The starting design is a nanobody that sits against an IS110 family transposase from Rhodococcus, possibly a single domain of that protein.

Target sequence: MVENVWVGIDIGRHAHHAAAVDDSGAVLWSRRIRNDQAEIERLLERVADVESVVWAIDMTAPESSLLRGVLHSHHQQVRYVPGRAVHSMTGAFAGEGKTDARDAVVIAQTARLRSDLARVSIPDDVAIALEGL

Starting nanobody: QVQLQESGGGLVQPGGSLRLSCAASGSTSFIGRMGWYRQVPGKERELVATIRRSGRTDFADSARGRFTISRGNAKNTVYLQMNNLKPEDTAVYYCWSRPAGNPDAQTWGQGTQVTVSS

Predicted starting complex, target first:
């Protein structure tokens, strides 16, 4: 039984890449999703049985606003991983895979290993609008 | 904010059956785990059963084999089927839930009385 999962998300304009790691750092899955609500909610279903999930994103720019809003409306724990932290971890995982897939894993591993990352929140008026979805 | 409403409690004879229901309302779009606890006056609230969004279940030893737990298709309702009821099953039964992935955001219902006596 997997009790804790970190999902790292490499943010893109039209699509994101998401990767999940468990307590040991093993990659559970990796996938590209379109930047739309249904695709994001399908990611939630992949971790629906996990006791604690932390979602980690590499930016708070407008490209991430739908993702952040959907996760907030579902009461998810979201953290920001600064680019500096991603860069210093990249050497540990250098080698294989597409850059987006590798970066998603690095983001997840960074969130798993760092307890000092900032929480990501949204204003109440945005949260109210998203609750109507 | 999730609100939970229990129903189905009541008085039943030993050996009888009851079905408890719980409906969640409010911000229910991604409720993860739901379940039932019970409390006898003067004692601590104890687990009866939980069910995950996938359908995976956990039961207390006192309930295993006699009770079953199920979840409605929309994932925001939970049911406890209690069979072969005994006087020691007499308690207030509380519905419980939390959102998927966030163990710190749990919610409790108001409770429904179950009384097993001849």
């Amino acid at each position: 039984m997997v009790e804790n999962v970190w999902v790292g998300i490499d943010i893109g304009r039209h699509a994101h890449h998401a990767a999940a790691v468990d307590d040991s750092g093993a990659v559970l899955w990796s996938r590209r999703i379109r930047n739309d609500q249904a695709e994001i909610e399908r990611l939630l279903e992949r971790v629906a049985d996990v006791e604690s999930v932390v979602w980690a994103i590499d930016m708070t720019a407008p490209e991430s606003s739908l993702l952040r809003g959907v996760l907030h409306s579902h009461h998810q724990q979201v953290r920001y991983v600064p680019g500096r932290a991603v860069h210093s971890m990249t050497g540990a995982f250098a080698g294989e895979g597409k850059t987006d897939a590798r970066d998603a894993v690095v983001i997840a591993q960074t969130a798993r290993l760092r307890s000092d990352l900032a929480r990501v929140s949204i204003p109440d008026d945005v949260a109210i609008a998203l609750e109507g979805l | 904010q999730v609100q939970l409403q229990e129903s189905g409690g009541g008085l039943v004879q030993p050996g009888g059956s009851l079905r408890l229901s719980c409906a969640a309302s409010g911000s229910t779009s991604f409720i993860g785990r739901m379940g039932w606890y019970r409390q006898v006056p003067g004692k601590e609230r104890e687990l009866v059963a939980t069910i995950r969004r996938s359908g995976r279940t956990d039961f207390a030893d006192s309930a295993r084999g006699r009770f079953t737990i199920s979840r409605g298709n929309a994932k925001n309702t939970v049911y406890l089927q209690m069979n072969n009821l005994k006087p020691e099953d007499t308690a207030v039964y509380y519905c419980w839930s939390r959102p998927a992935g966030n163990p710190d955001a749990q919610t409790w219902g108001q409770g429904t009385q179950v009384t097993v006596s001849s």

Residues are numbered sequentially along each chain, not by an antibody scheme. Structures and changes in binding are all computed, and none has been checked by measurement.

In CDR1, Phe30 rests on the target's Leu44, Glu45, Ala48 and His74, while Arg33 forms a salt bridge with the target's Glu51. In CDR2, Arg52, Arg53 and Ser54 gather around Asp49 in a target loop, and Arg53 also pairs with Glu45 on a target helix. CDR3 pairs Arg98 with the target's Glu51, then runs along target residues Ser52, Val53 and His75 to Gln77.

Each trial makes replacements in the parent, the best design so far, which at first is this nanobody.

## Trial 1: Gly32

In the Gly32 to Ser variant, predicted binding is much weaker than in the parent. This CDR1 glycine only grazes the target's Ala48, and with serine no reliable pose emerges. The loop may need glycine's small size or backbone freedom. Gly32 stays.

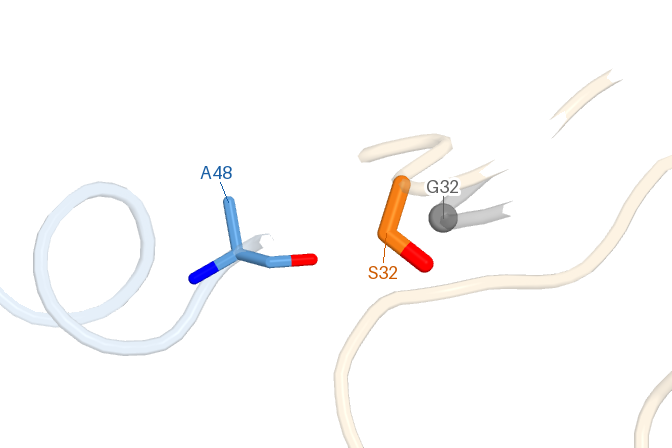
Gly32 to Ser near target Ala48, with the old side chain gray, the new one orange and target residues blue. The close-ups each come from a single predicted structure, whose polar contacts are dashed; the description keeps to bonds found in a majority of the models.

## Trial 2: Arg52

Arg52 to Glu is modeled here, and it appears to impair binding. The CDR2 arginine lies against the target's Met1 and Asp49 and hydrogen-bonds to the Asp49 backbone. Glutamate leaves the pose uncertain, plausibly because it brings negative charge to an acidic loop. The parent is kept.

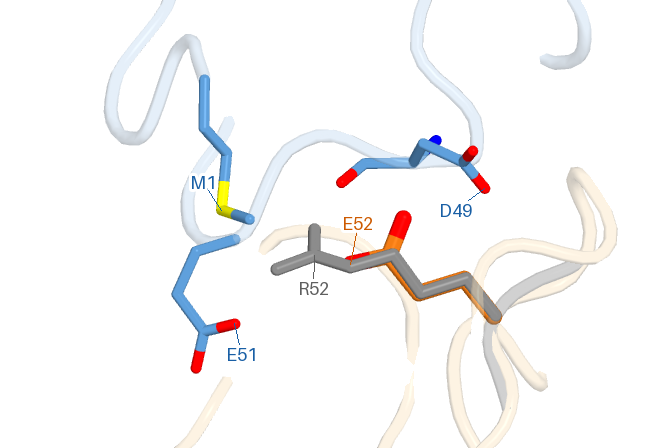
Arg52 to Glu, with the variant laid onto the parent's pose beside target Met1, Asp49 and Glu51.

## Trial 3: Phe30 and Arg98

Should Phe30 to Tyr and Arg98 to Val be adopted, the target is expected to be held more weakly. Tyrosine adds a hydroxyl to the ring resting by the target's Leu44 and His74, and valine cannot make arginine's salt bridge to the target's Glu51. With no dependable pose and both changes made together, neither can be singled out. Both are dropped.

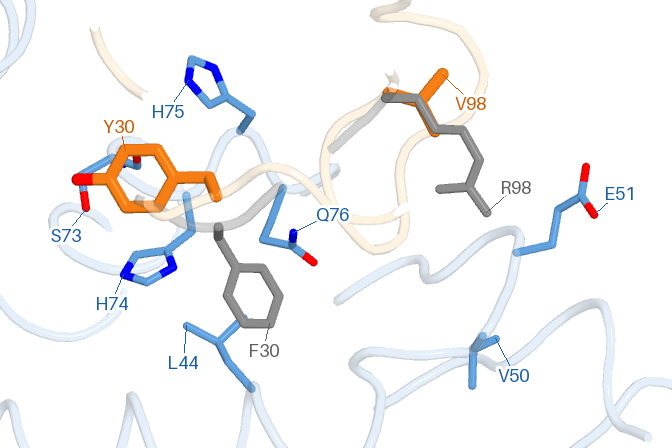
Phe30 to Tyr and Arg98 to Val, with target residues including Leu44, Glu51 and His74.

## Trial 4: Arg56 and Asn102

With Arg56 to Gln and Asn102 to Trp, predicted binding is far weaker than the parent's. Arg56 in CDR2 just brushes the target's Met1, whereas Asn102 in CDR3 hydrogen-bonds to the target's His75 backbone and lies against its Gln77. The variant has no clear pose. Tryptophan may be too bulky, though the lost arginine charge could also matter. Neither is kept.

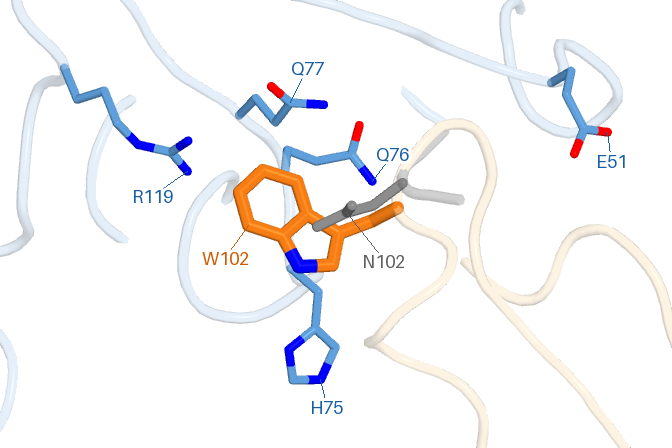
Asn102 to Trp, with target residues including Glu51, His75 and Gln77.

## Trial 5: Asn102

Modeled alone, Asn102 to Asp appears to impair binding severely, and no trustworthy pose is found. Aspartate has nearly asparagine's shape, so chemistry is the likelier cause. Its side chain cannot donate a hydrogen bond to the target's His75 backbone, and it places negative charge near the target's Glu51. Asn102 remains.

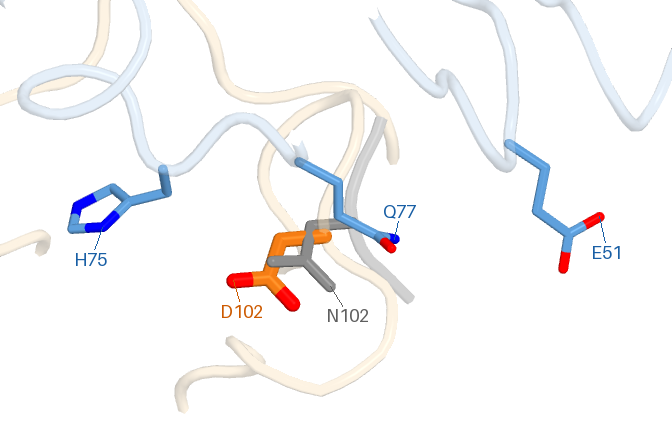
Asn102 to Asp among target Glu51, His75 and Gln77.

## Trial 6: Phe30

If Phe30 to Met is adopted, the target is predicted to be held more tightly. Methionine keeps the packing on the target's Leu44 and Glu45, gives up that on Ala48 and His74, and hydrogen-bonds to His74 through its own backbone. The binder's Ser29 loses its bond to that histidine, while Arg52 gains salt bridges to the target's Glu3 and Glu51. A slim, flexible side chain may let the loops settle better than a rigid ring does. This variant becomes the parent.

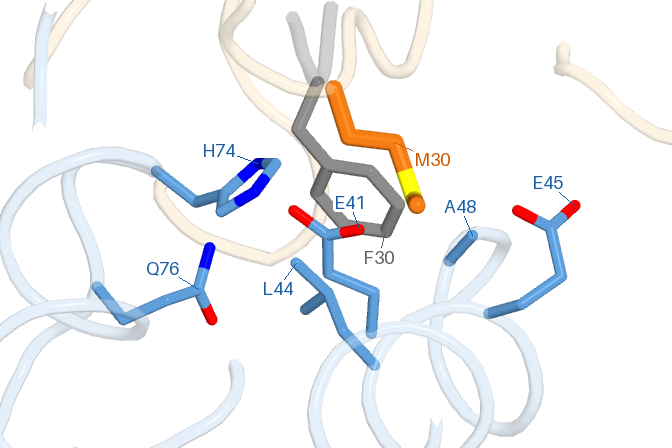
Phe30 to Met, with target residues including Leu44, Glu45, Ala48 and His74.

## Trial 7: Pro103 and Ala105

In the variant with Pro103 to Arg and Ala105 to Val, computed binding is stronger than in the parent. Proline lies against the target's Ser52. Arginine keeps that contact, hydrogen-bonds to the target's Asn4, packs on its Glu51 and bonds to it backbone to backbone. Unlike proline, arginine has a backbone NH to offer, and its charge suits an acidic neighborhood.

Position 105 makes no lasting target contact as either residue. Arg103 is therefore the likelier contributor, but it is not tested alone. Both replacements are carried forward.

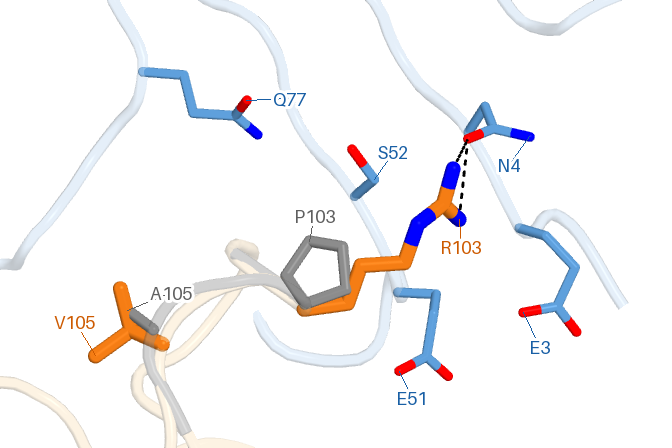
Pro103 to Arg and Ala105 to Val, with target residues including Asn4, Glu51 and Ser52.

## Trial 8: Met30 and Ser54

This model combines Met30 to Leu with Ser54 to Thr, and the pair appears to weaken binding greatly. Leucine still touches the target's Leu44 but loses the Glu45 packing and the bond to His74. Threonine keeps serine's hydrogen bonds to the target's Asp49 and adds packing there. The visible losses point to position 30, although threonine is not cleared. The parent stands.

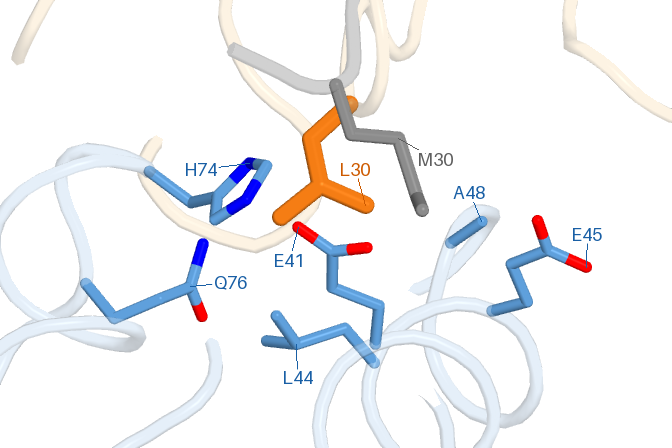
Met30 to Leu, with target residues including Leu44, Glu45 and His74.

## Trial 9: Ser29 and Ala100

Should Ser29 to Leu and Ala100 to Trp be adopted, the predicted hold on the target becomes far weaker. Ser29 only skims target residues Ser73 to His75. Ala100 sits against the target's Ala48, with its backbone bonded to the target's Gln76. Both replacements add bulk, and no convincing pose results. Crowding by tryptophan is plausible but unproven, and both are discarded.

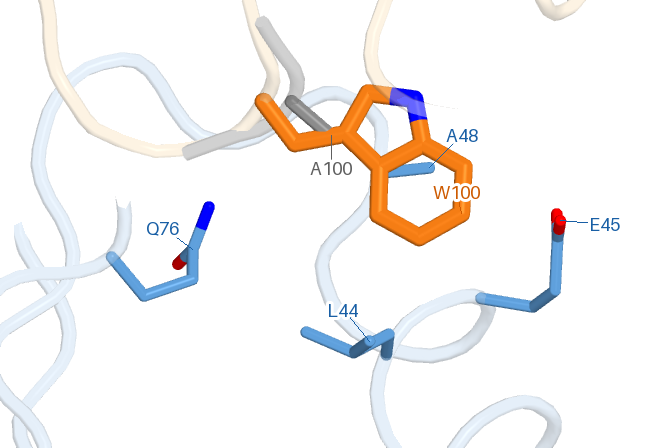
Ala100 to Trp beside target Leu44, Glu45, Ala48 and Gln76.

## Trial 10: Met30 and Arg53

With Met30 to Leu and Arg53 to Asn, modeled binding is much weaker than the parent's. This time leucine keeps methionine's contacts. Asn53 retains the backbone bond to the target's Asp49 and touches its Ala48, but loses the packing and salt bridge with its Glu45. The binder's Gly101 gains a backbone bond to the target's Val50.

Losing the charge pair is a reasonable explanation, yet leucine is common to this trial and trial 8, so the cause stays open. Neither replacement is retained.

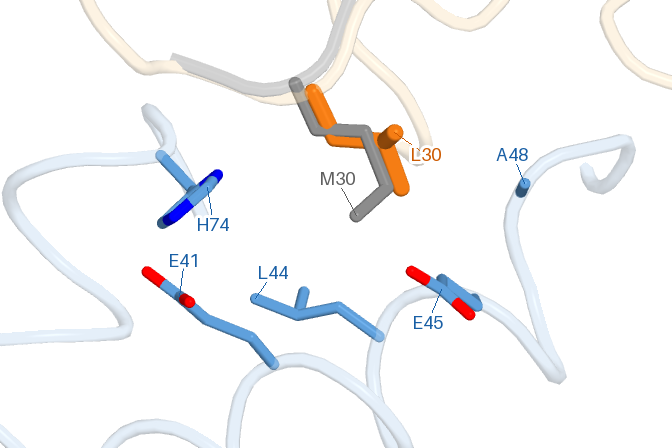
Met30 to Leu beside target Glu41, Leu44, Glu45, Ala48 and His74.

## Trial 11: Met30

Met30 to Phe, a return to the starting residue, appears in the model to impair binding greatly. The ring again covers the target's Leu44, Glu45, Ala48 and His74, and Gly101 bonds to the target's Val50, but the backbone bond from position 30 to His74 is gone. Together with trial 6, this suggests that how the residue seats the loop matters more than how much it touches. Met30 stays.

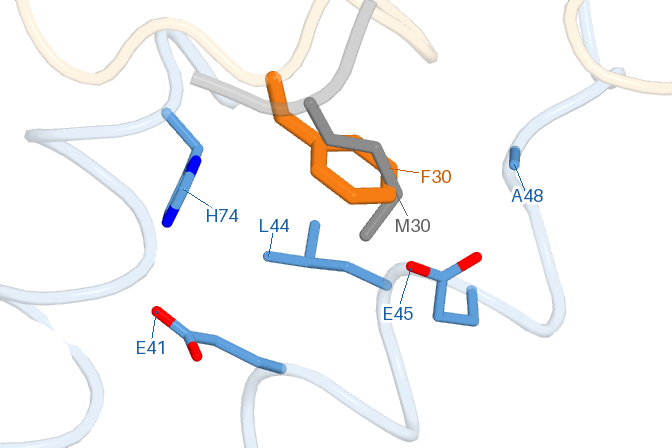
Met30 to Phe, with target residues including Leu44, Glu45, Ala48 and His74.

## Trial 12: Met30

If Met30 to Pro is adopted, the target is expected to be held far more weakly. Proline touches only the target's His74, losing the hydrogen bond to it and the packing on Leu44 and Glu45. The binder's Arg53 also stops packing on Glu45, though Gly101 again bonds to the target's Val50. Proline is probably too short and rigid for this site, and it has no backbone NH. The parent is unchanged.

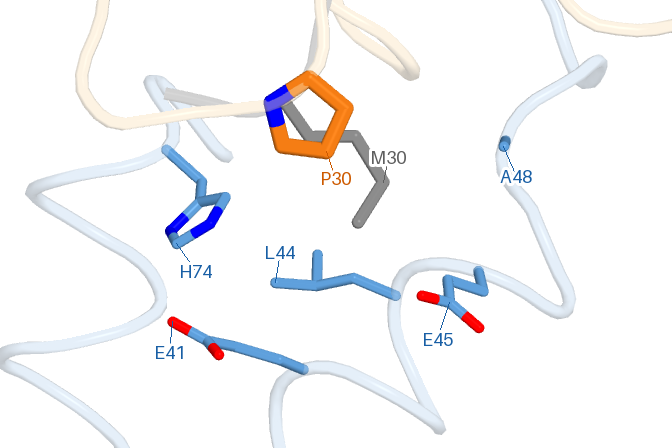
Met30 to Pro, with target residues including Leu44, Glu45 and His74.

## Trial 13: Met30 and Arg103

In the variant with Met30 to Phe and Arg103 to Pro, predicted binding is far weaker than in the parent. The nanobody docks differently, with Phe30 on the target's Met1 and Val2 and Pro103 on its Arg46. The backbone bonds these positions made to the target's His74 and Glu51 are lost, which may leave the pose poorly anchored. Both reversions are dropped.

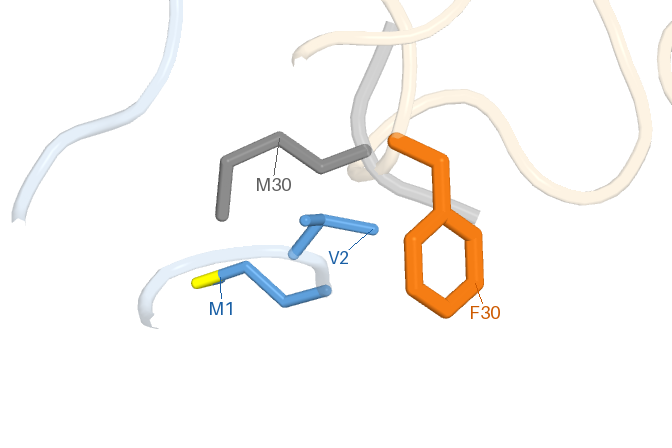
Met30 to Phe beside target Met1 and Val2, with the parent laid onto the variant's pose.

## Trial 14: Asn102

Asn102 to Asp, modeled now in the current parent, again appears to impair binding severely. Asparagine still bonds to the target's His75 backbone and rests on its Gln77, while aspartate yields no reliable pose. The same result in two backgrounds supports a need for the neutral amide, so Asn102 is retained.

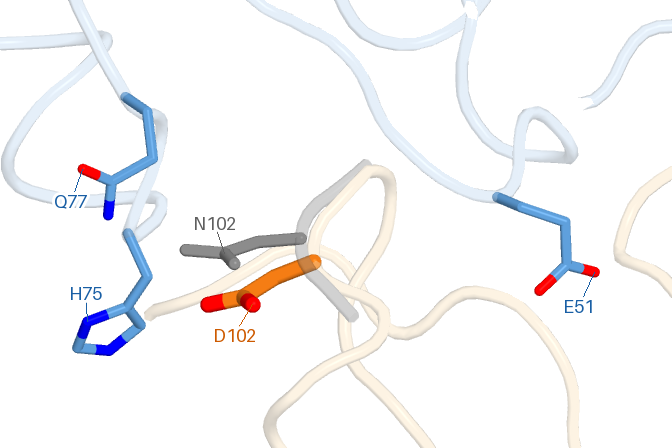
Asn102 to Asp near target Glu51, His75 and Gln77.

## Trial 15: Arg98

Should Arg98 to Tyr be adopted, the target is predicted to be held more tightly. The salt bridge to the target's Glu51 gives way to a glancing contact, and Arg103 loses its bond to the target's Asn4. However, Ala100 now packs on the target's Leu44, and Gly101 and Asn102 gain backbone-to-backbone bonds with the target's Val50 and Glu51, respectively.

Tyrosine may act indirectly by reseating CDR3, while the binder's Arg33 and Arg52 still pair with Glu51. The Val50 bond also appears in weaker variants, so it is not enough by itself. Tyr98 is carried forward.

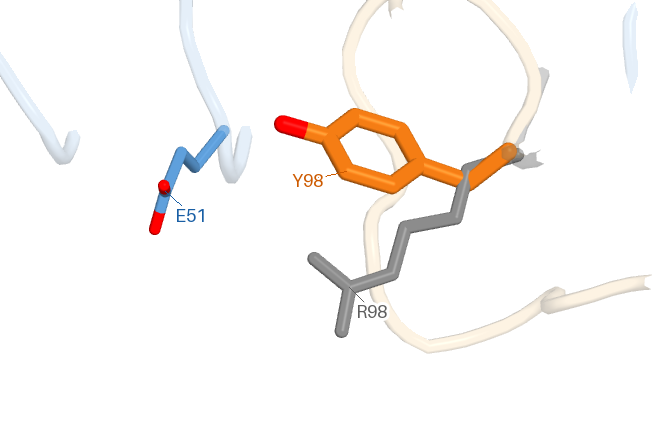
Arg98 to Tyr beside target Glu51.

## What the target wants

The best design carries Phe30 to Met, Arg98 to Tyr, Pro103 to Arg and Ala105 to Val. It has a confidently modeled interface and is predicted to bind far better than the starting nanobody.

Final nanobody: QVQLQESGGGLVQPGGSLRLSCAASGSTSMIGRMGWYRQVPGKERELVATIRRSGRTDFADSARGRFTISRGNAKNTVYLQMNNLKPEDTAVYYCWSYPAGNRDVQTWGQGTQVTVSS

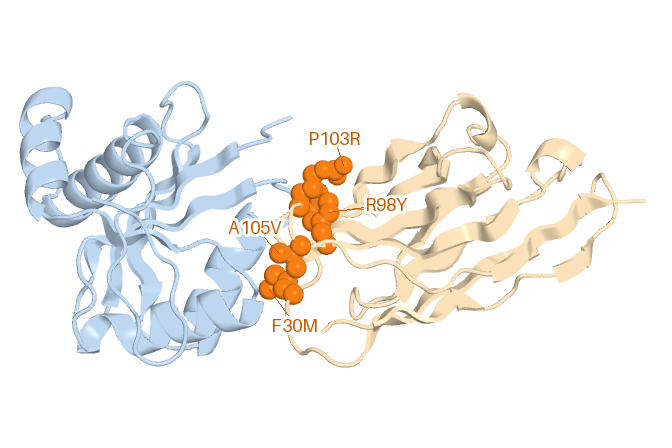
The final complex, with the target pale blue, the binder pale orange and side chains that differ from the start as orange spheres.

The predictions favor positive charge facing the target's acidic patch: Arg33 and Arg52 at Glu51, and Arg53 at Glu45, with Ser54 hydrogen-bonding to Asp49. Not every salt bridge is needed, since tyrosine outperforms arginine at binder position 98. At position 30 they favor flexible, hydrophobic methionine, lying on the target's Leu44 and Glu45 with its backbone bonded to His74.

In CDR3, the favored designs use their backbone to bond with the target's Val50, Glu51 and Val53. They keep small residues at 100 and 101, asparagine at 102 for the target's His75 backbone, and arginine at 103.

The predictions argue against acidic residues at binder positions 52 and 102, serine in place of Gly32, and phenylalanine or proline at 30. Leucine at 30, asparagine at 53 and tryptophan at 100 or 102 also look unfavorable, though each is seen only alongside another replacement.